Student: The target is a rhodanese domain-containing protein from Galdieria.

Target sequence: MSVEVVPPKEAQKRVQKEGWKFLDVRTTEEYNQGHPSGSRCIPYMIKEGGEMKPNSSFLSEVRKVFQPSDKILISCQSGRRSSMAAKALKEAGYSQVADVDGGFSKWCSEQLDIEK

Starting nanobody, numbered sequentially along the chain: EVQLVESGGGLVQAGDSLRLSCTASGRISSDDAMAWFRQAPGKEREFVSVIALSNGRTDYADSVRGRFSISADSAKNTVYLQMNSLKPEDTAVYYCAVADLGDGEITRYPVLYQHWGQGTQVTVSS

Modelled complex:
Amino acid sequence: MSVEVVPPKEAQKRVQKEGWKFLDVRTTEEYNQGHPSGSRCIPYMIKEGGEMKPNSSFLSEVRKVFQPSDKILISCQSGRRSSMAAKALKEAGYSQVADVDGGFSKWCSEQLDIEK
Amino acid sequence: EVQLVESGGGLVQAGDSLRLSCTASGRISSDDAMAWFRQAPGKEREFVSVIALSNGRTDYADSVRGRFSISADSAKNTVYLQMNSLKPEDTAVYYCAVADLGDGEITRYPVLYQHWGQGTQVTVSS
């Protein structure tokens, strides 16, 4: 099951003009230091005891905020965490999922809108 | 796509040393962590060591702490595992893995590693 990968400028357009919702799967700490405008944070991995661990609540937290019929853009810092998260959402029945190429790093390098 | 190639395995005597290498090709970032895991016959794959590429932070399984040392050469996209004072219990296939966890972060959890090598056999005879 493949996940569409889109450039940051297309992702911003989809959020602003095409009704896509935006999920940032980085840690809460990363998100609070700056994130794409319009995104909501649900971490795919959590930091405990000095190491990263699976967030066992990831899907349950997504279900509280996102319906399976929603159009969802997913982003992380560089693209690999969001690729894993997008696959998990597709397997859980979220049919319209796209991954932001290059994550927040590329988002910033293209000078797109950020919030804190 | 990232590809990982391990080398340096072999047959050695107890007490000997070996150095394993893992070379990554494709998109590797300084934000990545690279790790060694091992799997002995009939056992689950277990964590051995990890290094965060951005800051050199490391961790080791208790069973190898003080005997094994992980290091990285970012110019060569290569991670090394120096294995000293080898024991028959270290006999396993050793796998290299890479994960994007965030800058300077590490993990012992194999499920969080996105790419894996094919493995290299280490056999330690008594």

Tutor: All structures and changes in binding here are computed predictions, and none is confirmed by measurement.

Student: Is R27->M, in the binder's CDR1, likely to gain or lose affinity?

Tutor: Likely neither. Position 27 hydrogen-bonds to the target's R80 through its own backbone, which methionine does just as well. The starting sequence remains the working design.

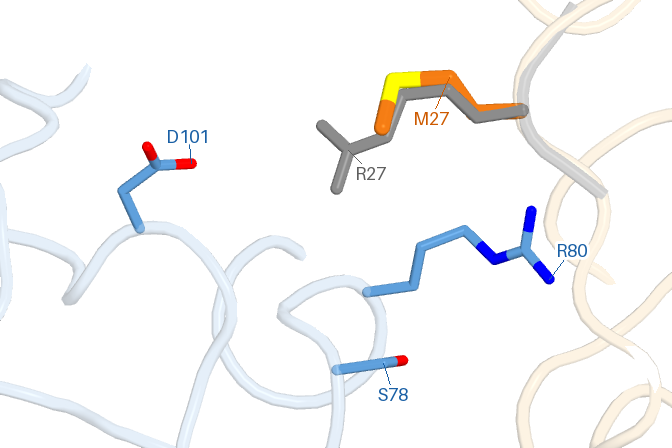
R27->M near target S78, R80 and D101, with the old side chain gray, the new one orange and target residues blue. Each close-up shows one of several predicted models, with close polar atoms joined by dashes; the discussion ignores those that don't recur across predictions.

Student: Would you label Q114->S, in CDR3, a gain, a loss or neutral?

Tutor: A predicted gain. Glutamine rests against target R80 and M84, while serine keeps only M84, and binder D31 now meets target Q77. A shorter side chain may leave more room around R80. This variant becomes the working design.

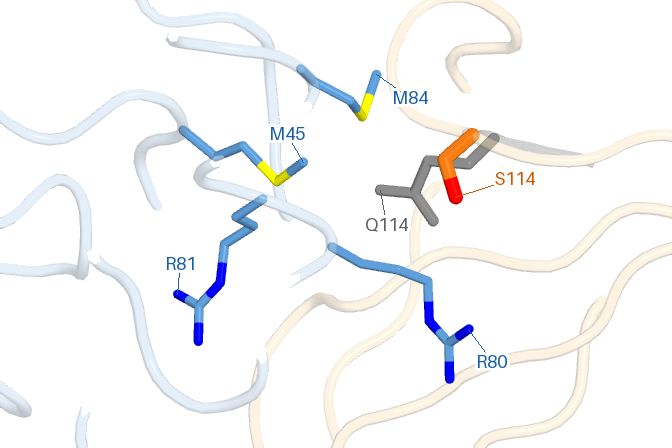
Q114->S with target M45, R80, R81 and M84.

Student: Does binding drop with Y109->H in CDR3?

Tutor: No, it is predicted to hold steady. Tyrosine lies against target E51, K53 and P54. The smaller histidine ring gives up E51, apparently at little cost. Y109 stays.

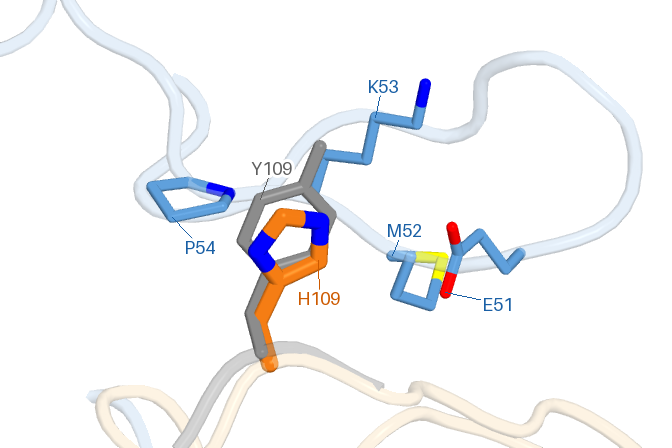
Y109->H with target E51, M52, K53 and P54.

Student: How would you classify D100->A, also in CDR3?

Tutor: Affinity-reducing, by prediction. Aspartate hydrogen-bonds to target S78, forms a salt bridge with R81 and touches R80. Alanine retains only the R80 contact, and binder D31 leaves target Q77. This polar, positive site seems to want a carboxylate, so D100 is kept.

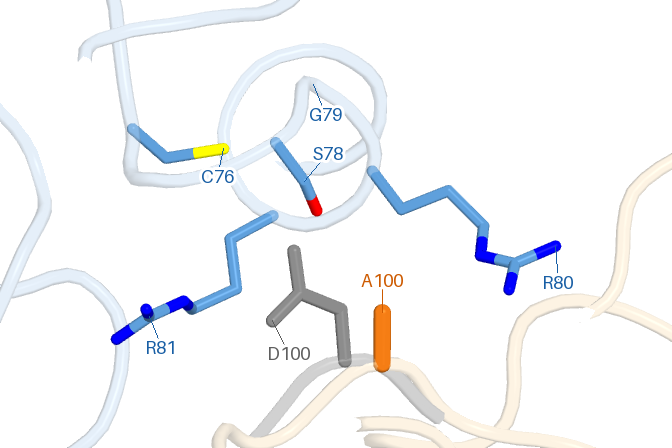
D100->A with target C76, S78, G79, R80 and R81.

Student: What is your assessment of D32->H in CDR1?

Tutor: It is likely to lose a great deal of affinity. Histidine touches and hydrogen-bonds to target R80, but aspartate's salt bridge to that residue is gone. So are the bridge from binder D100 to target R81 and binder D31's contact with Q77. A mostly uncharged ring probably cannot hold this region as the acid does. The mutation is discarded.

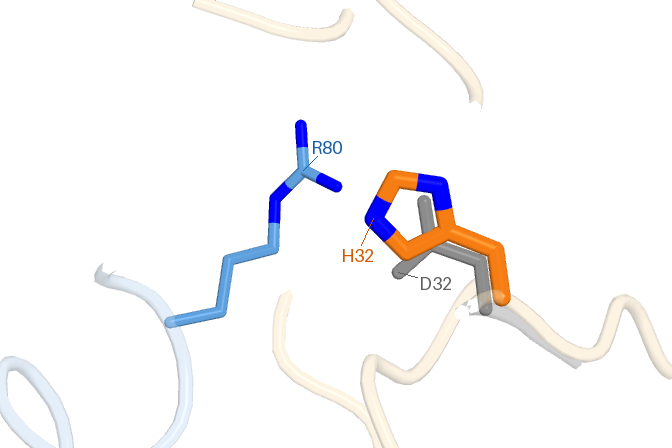
D32->H with target R80.

Student: Gain, loss or neutral for S114->D?

Tutor: Neutral in the model. Aspartate keeps the contact with target M84 and adds a salt bridge to R80. Meanwhile, binder R27 loses its hydrogen bond to R80, D31 its contact with Q77, and D100 its bridge to R81. These changes may cancel out, and serine stays.

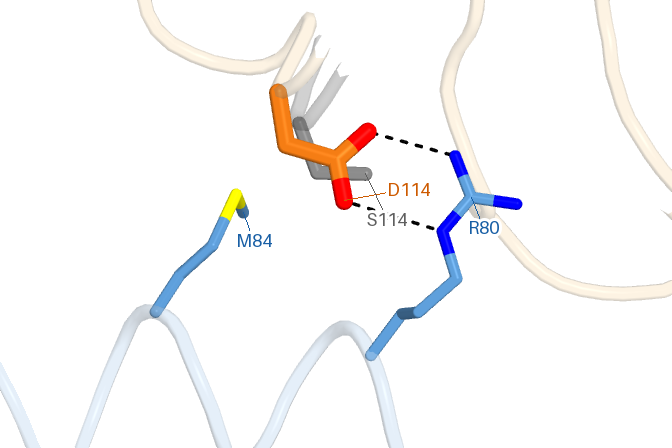
S114->D with target R80 and M84.

Student: Does E105->Y, in CDR3, make binding drop?

Tutor: Yes, predicted binding drops sharply. Glutamate lies against target K47 and M52 and pairs with the lysine's charge. Tyrosine touches both, plus G50, but offers K47 a hydrogen bond in place of the salt bridge. Binder D31 and Y109 also lose their contacts with target Q77 and E51, respectively. Extra surface apparently cannot replace the charge, so E105 remains.

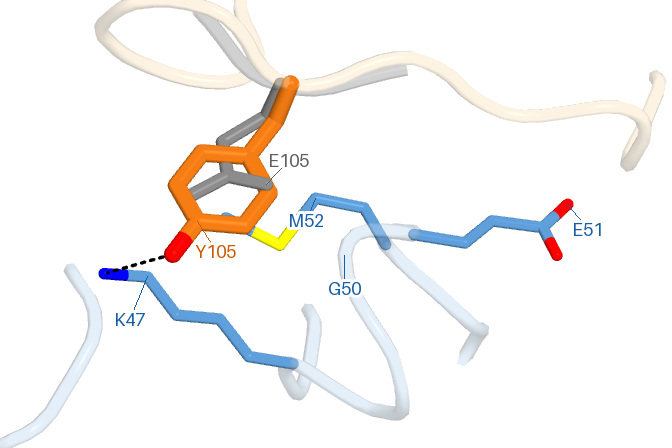
E105->Y with target K47, G50, E51 and M52.

Student: Is H115->D, in CDR3, affinity-enhancing, affinity-reducing or neutral?

Tutor: It is computed to be neutral. Histidine leans on target R80, and aspartate forms a salt bridge there instead. R80 already has binder D32 as a partner, which may be why another acid adds little. The working design keeps H115.

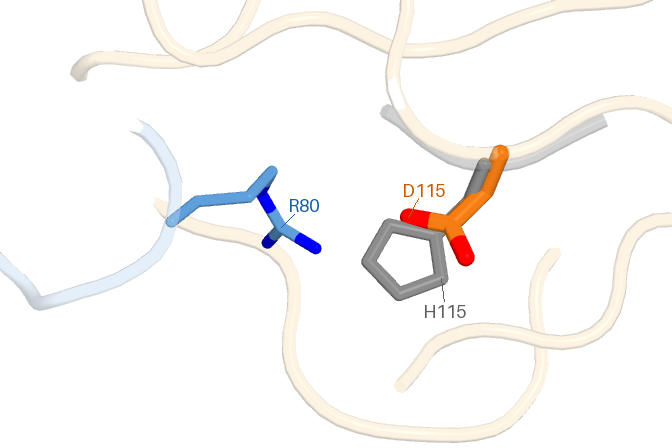
H115->D with target R80.

Student: Is I106->T, in CDR3, likely to gain or lose?

Tutor: Affinity probably holds. Both residues form a backbone-to-backbone hydrogen bond with target M52, so trading a hydrophobic side chain for a small polar one leaves that link intact. Isoleucine stays.

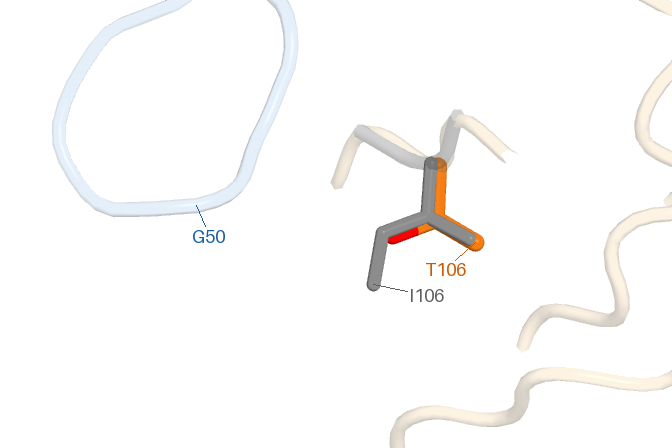
I106->T with target G50.

Student: What label does Y109->E get?

Tutor: Neutral is the prediction. Glutamate keeps tyrosine's contacts with target K53 and P54, loses E51 and adds a salt bridge to K53. As with histidine, the shared K53 and P54 contacts may be enough. The mutation is not carried forward.

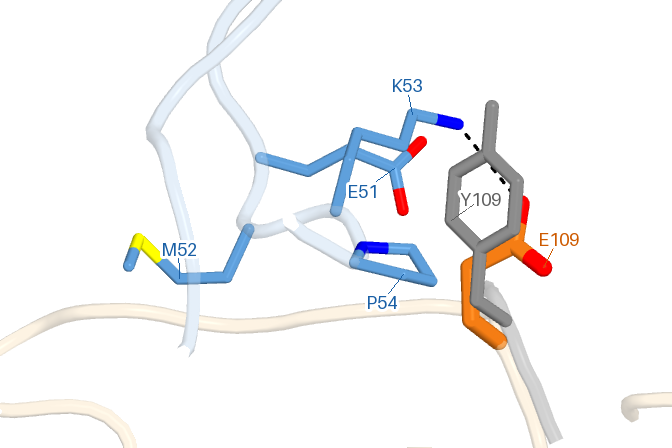
Y109->E with target E51, M52, K53 and P54.

Student: And does binding drop with E105->V?

Tutor: Yes, steeply, according to the prediction. The variant has no reliable modelled placement on the target, so its contacts cannot be read. Valine is short and uncharged, and cannot reproduce glutamate's salt bridge to target K47. Together with the tyrosine result, that suggests the charge matters. E105 is retained.

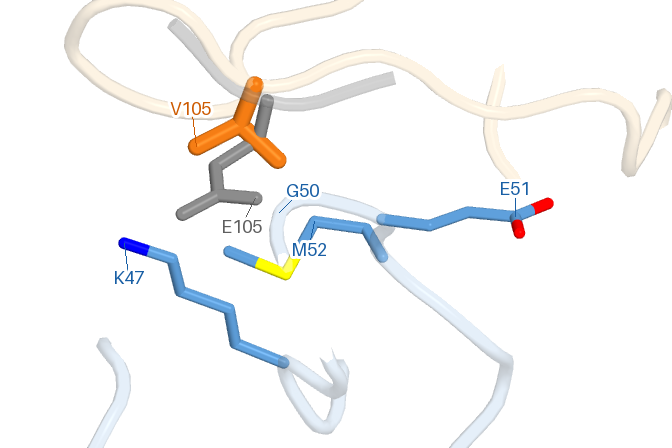
E105->V with target K47, G50, E51 and M52.

Student: Which class does T107->S, in CDR3, fall into?

Tutor: It is predicted to be affinity-enhancing. Both residues touch target M52 and hydrogen-bond to its backbone. Serine keeps the hydroxyl and sheds a methyl group, but the contacts do not explain the improvement. It joins Q114->S in the working design.

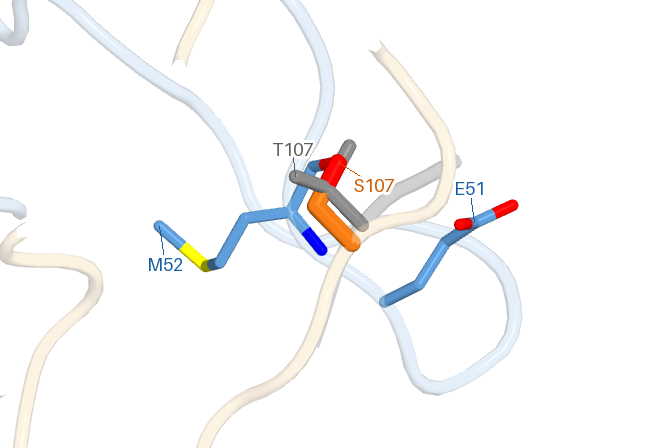
T107->S with target E51 and M52.

Student: Would you expect D100->E to gain or lose affinity?

Tutor: It is likely to gain a great deal. Aspartate already bridges to target R81 and hydrogen-bonds with S78. Glutamate keeps those links, adds contact with C76 and Q77, and hydrogen-bonds to the backbone of every residue from Q77 through R81. One more methylene probably carries the carboxylate deeper into this loop, where backbone NH groups can surround its negative charge.

Nearby, binder R27 gains a salt bridge to target D101, binder S29 a hydrogen bond to S78, and binder V98 a contact with R80. Binder D31 also no longer sits close to the like charge of target E30. The working design takes on E100.

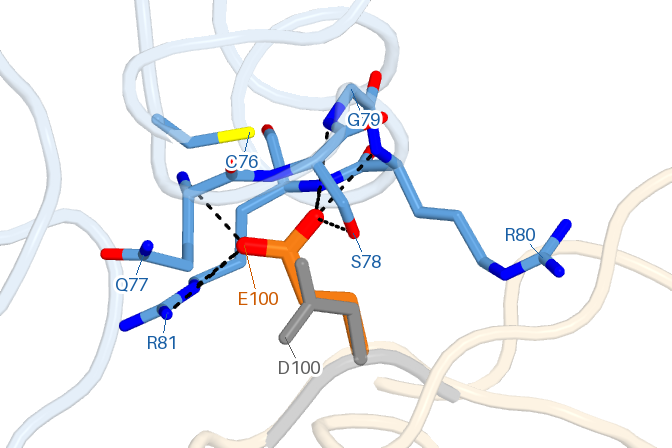
D100->E with target C76, Q77, S78, G79, R80 and R81.

Student: Is R57->A, in CDR2, a gain, a loss or neutral?

Tutor: Neutral, as modelled. Arginine hydrogen-bonds to the backbone of target G50, whereas alanine has no lasting contact with the target. That bond seems to contribute little. R57 stays.

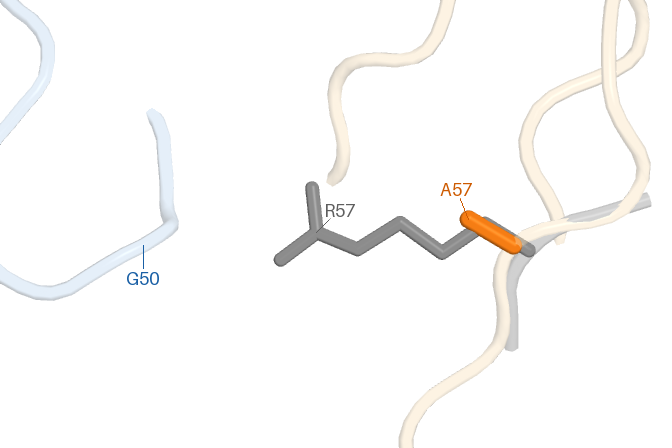
R57->A with target G50.

Student: Does V111->N, in CDR3, lower binding?

Tutor: No, it is expected to hold steady. Valine sits against target P54, while the more polar asparagine only grazes P54 and M84. This contact seems dispensable, and the working design is unchanged.

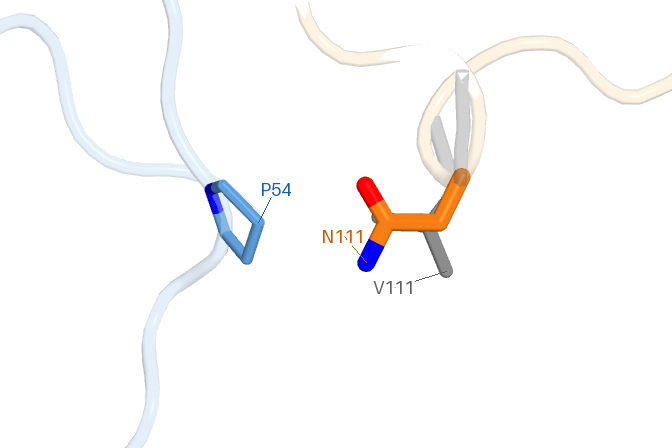
V111->N with target P54.

Student: Which design comes out best overall?

Tutor: The one carrying D100->E/T107->S/Q114->S. It is predicted to bind far better than the start, and its interface is modelled with confidence.

Final sequence: EVQLVESGGGLVQAGDSLRLSCTASGRISSDDAMAWFRQAPGKEREFVSVIALSNGRTDYADSVRGRFSISADSAKNTVYLQMNSLKPEDTAVYYCAVAELGDGEISRYPVLYSHWGQGTQVTVSS

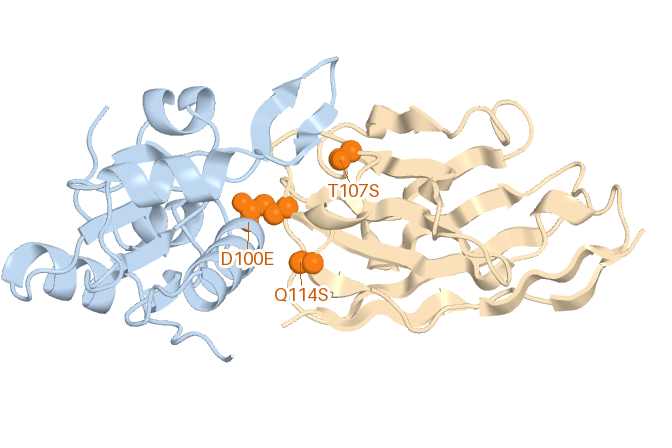
The final complex, with the target pale blue, the binder pale orange and the side chains that differ from the start as orange spheres.

Student: What does this target want from a binder?

Tutor: The predictions favor three acids: glutamate at binder position 100, reaching into the target's C76 to R81 loop, aspartate at 32 against target R80, and glutamate at 105 against target K47. They also favor the small side chain of serine at 107, beside target M52, and at 114, beside M84. Binder L101 and L112 provide hydrophobic contact with target M45 and M52, though no variant tests them.

Binder positions 27, 57, 106, 109, 111 and 115 tolerate the substitutions tried. The thing to avoid is an uncharged replacement for any of the three acids, even one that keeps a hydrogen bond. Adding further salt bridges from 109, 114 or 115 brings no predicted gain.